Researcher: What is the target, and where does the binder sit?

Modeller: It is a NIPSNAP domain-containing protein from a Gammaproteobacteria bacterium. The site combines helices with neighbouring strands, offering hydrophobic and charged side chains. Every structure and binding effect here comes from computation, not measurement.

Researcher: The target sequence is: MLYEIRNYHFNPELFEDYKTWARNEAGPYLRDNLDIVGFWVDSGIPAEINGEPMDALGSANITWIIRWEDMAQRESQFEATLTSPEWTDIFSRVPGGIDSYRRREAKFFEEL

The starting design, a 66-residue minibinder, is: RDPYDPDLSEEEMEAIFDELVEAFERGEPGGGQELTDYIFFALRRLDPDSPFAKRVRKFFVKYLNF

The predicted pose of the binder on its target:
């Protein structure tokens, strides 16, 4: 199994609007089409960070995790899910457009 | 001339897409949003099996995706 961890730094000024859009539109679509382990937003509780300081963007405020059998499944199914007419319509309403994502990170993890 | 003209040929759309990709890669302000808007327009018009449509989908997923 392969786990894709997606971390976003979404514009804090539009974060409440993001939660509404994600809850009502993006989340249901994505859950219907992908094997989602979790889809979470920052609770507002300050992060506990030790060691090297975070850069100016700080910690991600949106995280979601997708489970895949392998990269081949990911390459075909993720592309199909995110280029569908339904998704392009939903994503056209992301608050503030794509520029509201200050950073998007995708990491690929294996289970211990 | 109008990038959103519904009568554009696939070749004309590809030329516009390539220009928008260049603007995006140069870091022009708003370039990501402009390219994203055009990708959505193109995907609604193109034959999903065309080589250009396949290139558009791969680019979007890799570089502009949610």

What about arginine 57 to leucine with leucine 64 to isoleucine, in the binder's third helix?

Modeller: Arg57 lies against target Glu79 and Thr83, forming a salt bridge with the glutamate, while Leu64 touches target Ile98. The mutant ranks worse and cannot be placed reliably, so the start remains the running best. Losing the charge pair may contribute.

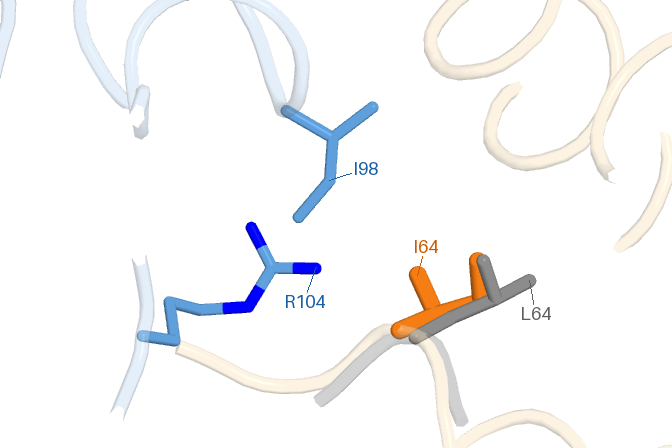
Leucine 64 to isoleucine near target Ile98 and Arg104, with the old side chain gray, the new orange and target residues blue. The close-ups each come from a single predicted structure, whose polar contacts are dashed; the text follows the consensus of the predictions, so the two can differ.

Researcher: And threonine 36 to valine with asparagine 65 to serine?

Modeller: Thr36, in the second helix, grazes target Phe91 and Ile98. Asn65, in the tail, touches target Leu82 and makes a backbone hydrogen bond to Arg104. Predicted to bind more tightly, this becomes the running best. Val36 settles against Phe91 and Ile98, plausibly because a methyl suits them better than a hydroxyl. Ser65 keeps the bond, and binder Phe60 takes over Leu82.

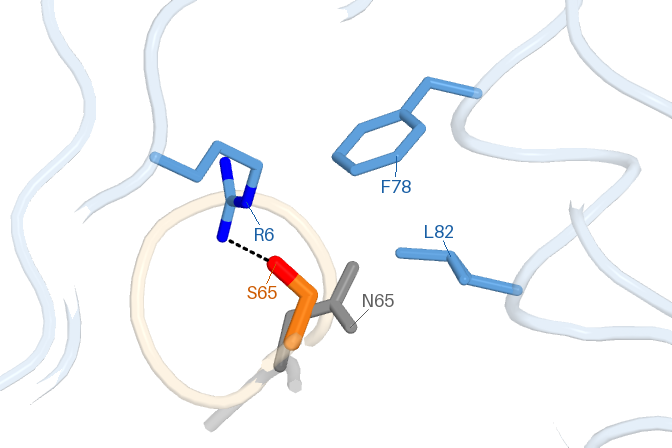
Asparagine 65 to serine near target Arg6, Phe78 and Leu82.

Researcher: What about arginine 57 to tyrosine with lysine 58 to alanine?

Modeller: These form salt bridges with target Glu79 and Glu75, respectively. The mutant is expected to be a much weaker binder, and its position is uncertain. Removing two positive charges opposite an acidic patch is a likely cause.

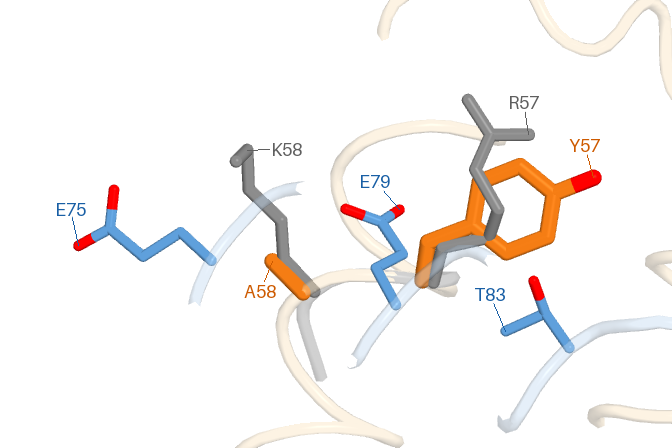
Arginine 57 to tyrosine and lysine 58 to alanine near target Glu75, Glu79 and Thr83.

Researcher: Suppose we combine arginine 57 to glutamine with phenylalanine 66 to arginine.

Modeller: Arg57 pairs with target Glu79. The terminal Phe66 fills a target pocket of Tyr8, Leu30, Trp64, Trp87, Phe91 and Tyr101, its backbone bonding to Arg6 and Tyr8. This ranks far worse, with no dependable binding geometry. Either losing the salt bridge or offering a charge to an aromatic pocket could be costly.

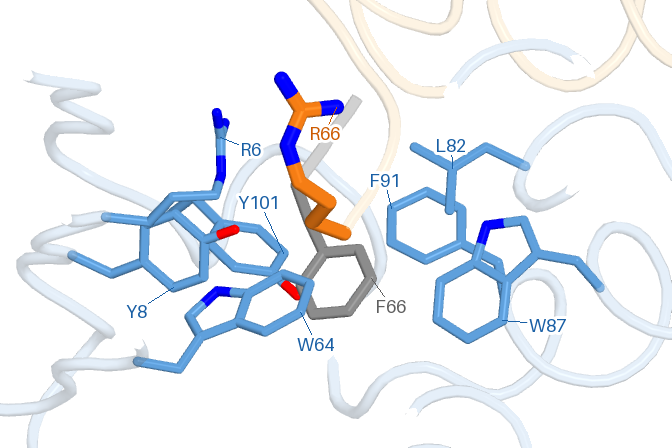
Phenylalanine 66 to arginine near target Tyr8, Trp64, Trp87 and Phe91.

Researcher: How about arginine 44 to proline with phenylalanine 66 to alanine?

Modeller: Arg44, in the second helix, hydrogen-bonds to target Thr88, and Phe66 occupies the pocket. Predicted binding is about the same, so the running best stands. Pro44 makes no lasting contact, and binder Ser65 loses its Arg104 bond. Ala66 still bonds to Tyr8 and touches Trp87 and Phe91, suggesting the ring is dispensable.

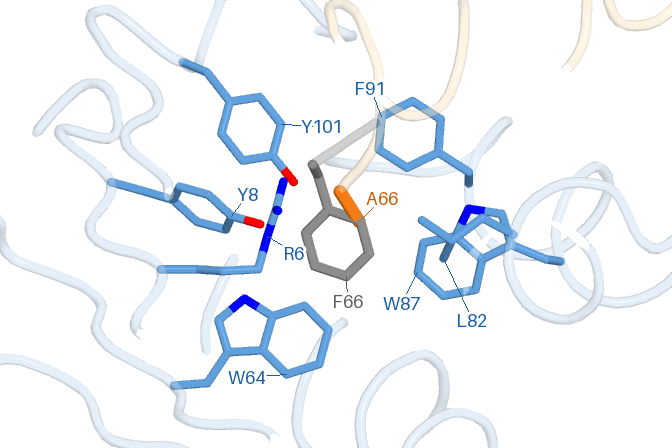
Phenylalanine 66 to alanine near target Tyr8, Trp87 and Phe91.

Researcher: And glycine 32 to alanine with glutamate 34 to alanine?

Modeller: Both sit in the second helix, where Gly32 brushes target Ile98 and Glu34 has no regular partner. The mutant is expected to be a stronger binder, and both replacements carry forward. Ala32 only skims Ile98 and Asp99, and Ala34 stays clear, so contacts explain little. Alanine may stabilise the helix.

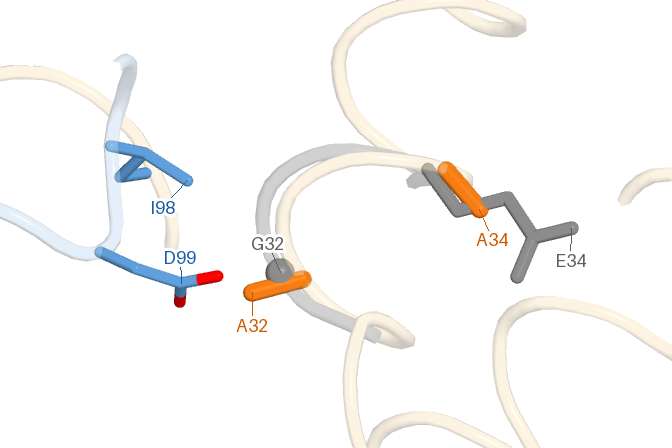
Glycine 32 to alanine and glutamate 34 to alanine, with target Ile98 and Asp99.

Researcher: What happens with leucine 64 to glutamine and phenylalanine 66 to tyrosine?

Modeller: Leu64 rests on target Ile98, and Phe66 is in the pocket. The pair is predicted to bind far more weakly. Gln64 makes only glancing contacts, Tyr66 leaves the pocket and just reaches Arg104, and binder Ser65 loses its bond there. Added polarity may dislodge the tail from this hydrophobic surface.

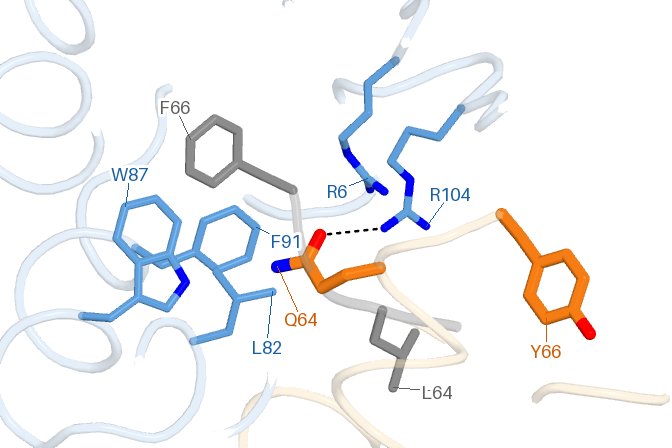
Phenylalanine 66 to tyrosine and leucine 64 to glutamine near target Leu82, Trp87 and Arg104, with the old binder laid onto the new pose.

Researcher: What about leucine 20 to methionine with phenylalanine 66 to alanine?

Modeller: Leu20, in the first helix, has no consistent target contact, while Phe66 fills the pocket. The ranking is essentially unchanged, and neither replacement is kept. Met20 also stays off the target, Ala66 touches Phe91 and Tyr101, and binder Leu64 leaves Ile98. Again, a small terminal residue seems tolerated.

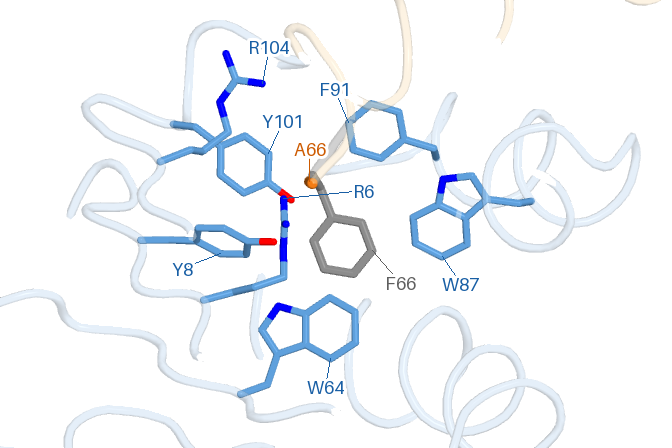
Phenylalanine 66 to alanine near target Phe91 and Tyr101.

Researcher: And phenylalanine 40 to isoleucine with tyrosine 63 to histidine?

Modeller: Phe40, in the second helix, lies on target Thr88 and Phe91. Tyr63, in the third, is just within reach of target Arg104. This ranks better and is the new running best. Ile40 keeps Thr88, and His63 gains a backbone bond to Arg104. Binder Ser65 takes over Leu82 from Phe60, Phe66 reaches target Trp21, and Leu64 leaves Ile98. Smaller side chains may let the tail settle differently.

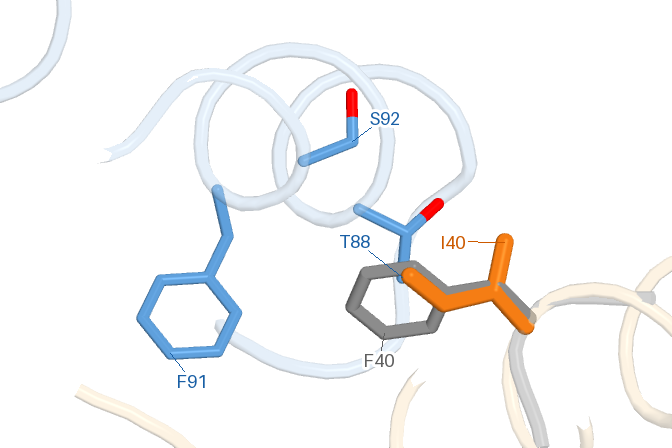
Phenylalanine 40 to isoleucine near target Thr88, Phe91 and Ser92.

Researcher: How does lysine 58 to asparagine fare with phenylalanine 66 to glutamine?

Modeller: Lys58 now forms a salt bridge with target Glu79, and Phe66 sits deep in the pocket. The mutant is predicted to bind worse. Asn58 hardly reaches Glu79, and Gln66 keeps only Tyr8, though binder Leu64 gains a backbone bond to Arg104. The lost charge or an amide facing hydrophobic walls could be responsible.

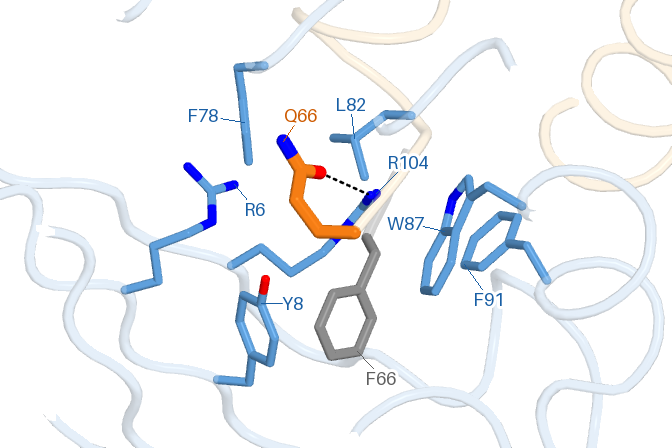
Phenylalanine 66 to glutamine near target Tyr8, Trp87 and Phe91.

Researcher: What about alanine 32 to isoleucine with arginine 44 to leucine?

Modeller: Ala32 skims target Ile98 and Asp99, and Arg44 bonds to target Thr88. A much weaker binder is expected, with no trustworthy placement. Since an earlier mutant tolerates losing Arg44, crowding by the branched Ile32 is a reasonable suspect, though unproven.

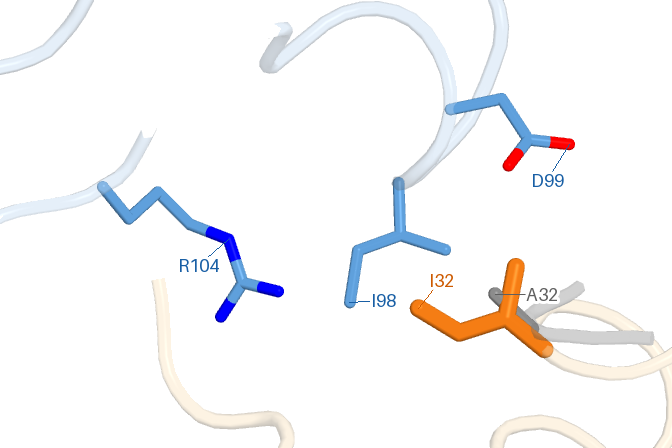
Alanine 32 to isoleucine near target Ile98, Asp99 and Arg104.

Researcher: And valine 61 to alanine with phenylalanine 66 to alanine?

Modeller: Val61, in the third helix, touches target Phe78 and Glu79, and Phe66 fills the pocket. The mutant is predicted to bind better and becomes the running best. Ala61 keeps Glu79, while Ala66 bonds to Tyr8 and touches Leu82. Binder Phe60 gains Thr83, Ser65 bonds to Leu82's backbone, and the Arg104 bond passes from His63 to Leu64. Both salt bridges to Glu79 disappear. The smaller pair may reseat the helix and tail, although Ala66 gives no gain in its earlier pairings.

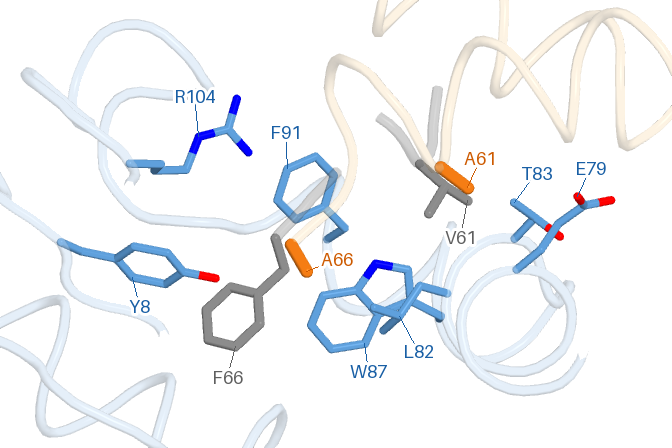
Phenylalanine 66 to alanine and valine 61 to alanine near target Tyr8, Glu79 and Leu82.

Researcher: Suppose we pair lysine 58 to arginine with leucine 64 to phenylalanine.

Modeller: Lys58 now only grazes target Glu79, and Leu64's backbone bonds to target Arg104. This ranks far worse. Arg58 gains a salt bridge with Glu79 and Phe64 touches Ile98, but binder Ser65 leaves Leu82 and Val36 leaves Phe91. The ring may shift the tail at a cost the new contacts cannot repay.

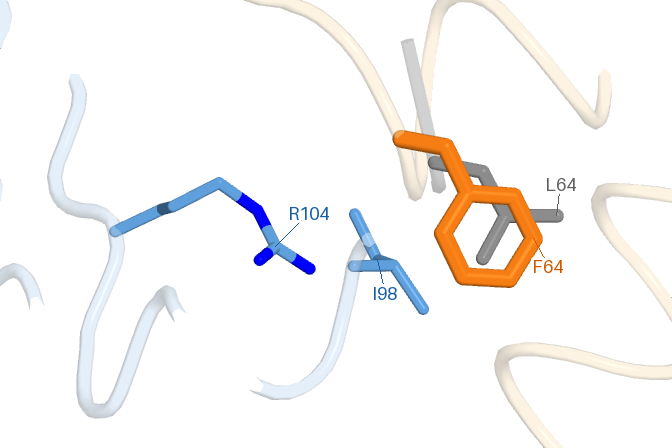
Leucine 64 to phenylalanine near target Ile98 and Arg104.

Researcher: What about phenylalanine 60 to tyrosine with alanine 66 to isoleucine?

Modeller: Phe60, in the third helix, lies on target Thr83 and Phe91, while Ala66 meets Tyr8 and Leu82. The prediction is for much weaker binding. Ile66 enters the pocket, but Tyr60 trades Phe91 for Leu82, and binder Leu64 and Ser65 lose their respective bonds to Arg104 and Leu82. Either replacement might disturb the seating.

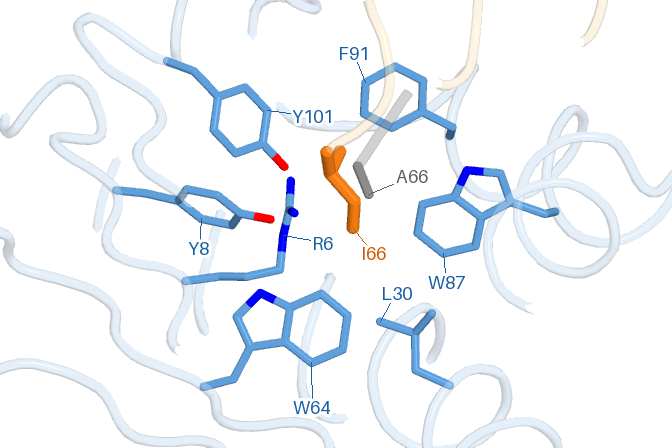
Alanine 66 to isoleucine near target Tyr8, Trp64, Trp87 and Phe91.

Researcher: And aspartate 7 to asparagine with alanine 66 to proline?

Modeller: Asp7, in an early loop, has no stable target contact, and Ala66 meets Tyr8 and Leu82. The mutant ranks worse. Asn7 remains uninvolved, while Pro66 reaches the pocket's aromatic residues. Binder Phe60 loses Thr83, and the same Leu64 and Ser65 bonds break, perhaps because proline restricts the tail.

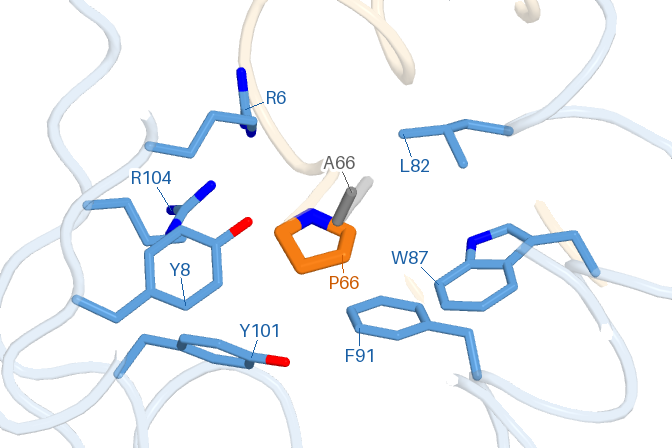
Alanine 66 to proline near target Tyr8, Trp87, Phe91 and Tyr101.

Researcher: How about arginine 57 to glutamine with histidine 63 to tryptophan?

Modeller: Arg57 lies against target Glu79 and Thr83, now without a salt bridge, and His63 brushes Arg104. This is predicted to bind far worse. Gln57 keeps both contacts and Trp63 gains a backbone bond to Arg104, while binder Ser65 loses its packing against Leu82. These small changes do not explain so large a drop.

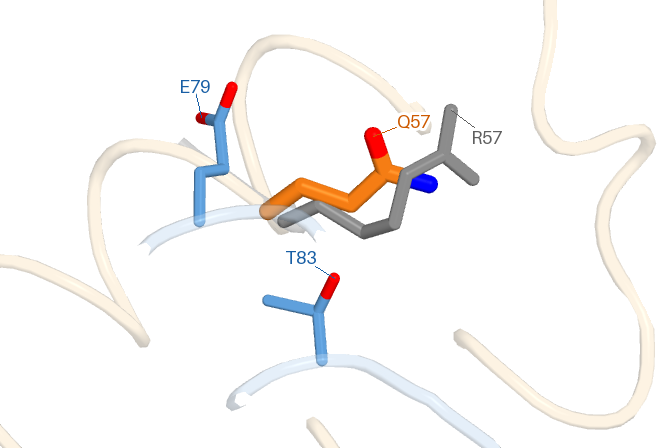
Arginine 57 to glutamine near target Glu79 and Thr83.

Researcher: What happens with valine 36 to alanine and phenylalanine 60 to threonine?

Modeller: Both touch target Phe91, with Val36 also on Ile98 and Phe60 on Thr83. The mutant is expected to be a far weaker binder. Ala36 keeps Ile98 and Thr60 keeps Thr83, but neither reaches Phe91, and contacts shift elsewhere too. Uncovering that ring probably removes useful hydrophobic packing.

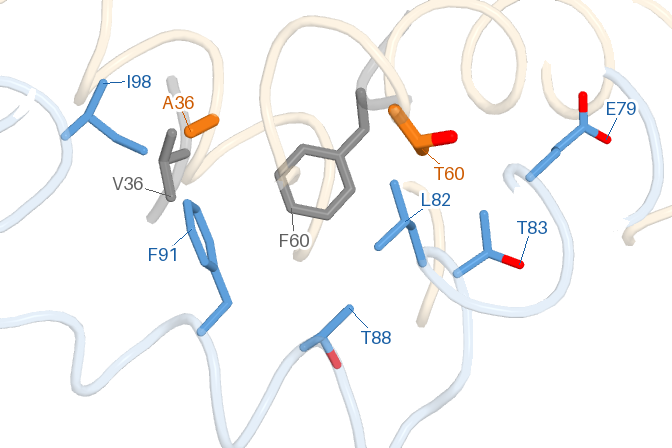
Phenylalanine 60 to threonine and valine 36 to alanine near target Thr83, Phe91 and Ile98.

Researcher: And isoleucine 40 to phenylalanine with leucine 64 to alanine?

Modeller: Ile40 rests on target Thr88 and Ser92, and Leu64's backbone bonds to Arg104. The pair ranks far worse, and its placement is unreliable. Earlier designs accommodate Phe40, so suspicion falls on Ala64, though the ring might no longer suit the reseated binder.

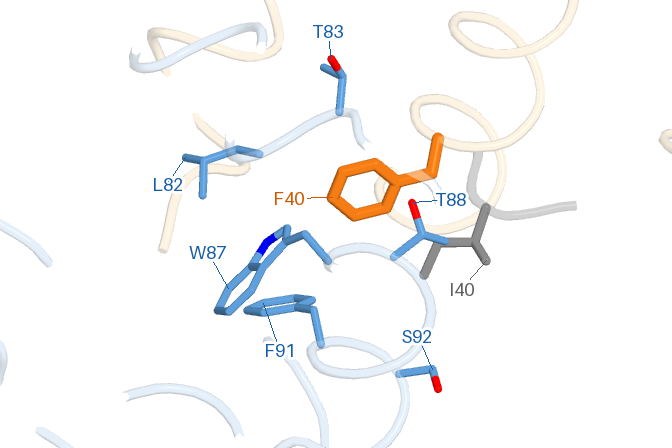
Isoleucine 40 to phenylalanine near target Thr88, Phe91 and Ser92.

Researcher: What about arginine 44 to glutamine with alanine 66 to leucine?

Modeller: Arg44 now forms a salt bridge with target Asp89, and Ala66 meets Tyr8 and Leu82. The mutant is predicted to bind more weakly. Leu66 fills much of the pocket and binder His63 bonds to Arg104, but Gln44 loses touch with the target. The missing charge pair may matter here, and refilling the pocket brings no net gain.

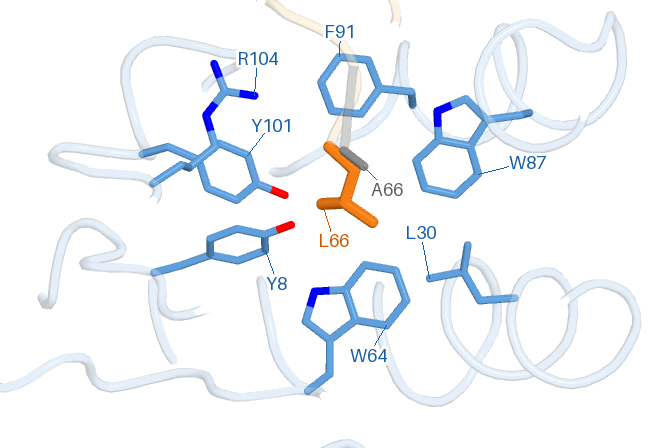
Alanine 66 to leucine near target Tyr8, Leu30, Trp64 and Trp87.

Researcher: Which design is best overall, and what does this target want?

Modeller: The best carries Ala32, Ala34, Val36, Ile40, Ala61, His63, Ser65 and Ala66. It ranks far better than the start, and its predicted interface is confident.

Its sequence is: RDPYDPDLSEEEMEAIFDELVEAFERGEPGGAQALVDYIIFALRRLDPDSPFAKRVRKFFAKHLSA

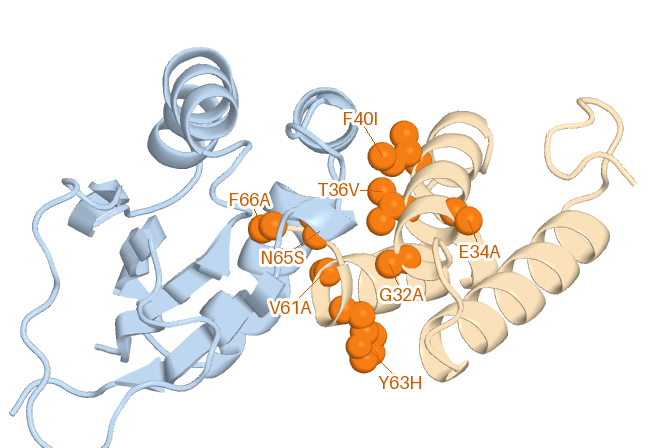
The final complex, with the target pale blue, the binder pale orange and side chains differing from the start as orange spheres.

Modeller: Replacements come in pairs, so individual roles remain inferences. The predictions favor hydrophobic cover for target Phe91 and Ile98 from binder Val36 and Phe60, with Gln33 bonding to Ile98's backbone and Ile40 lying on Thr88 and Ser92. They favor arginine at binder positions 44 and 57, facing target Asp89 and Glu79, and small residues at 32 and 61.

At the binder's end, they favor Leu64 bonding through its backbone to target Arg104, Ser65 bonding to Leu82 and Trp87, and Ala66 bonding to Tyr8. They argue against uncovering Phe91, adding bulk at 32, or putting polar side chains at 66, and every mutant replacing Arg57 or Leu64 ranks worse. The aromatic pocket can take a large hydrophobic residue, but the predictions favor a compact, hydrogen-bonded tail over filling it.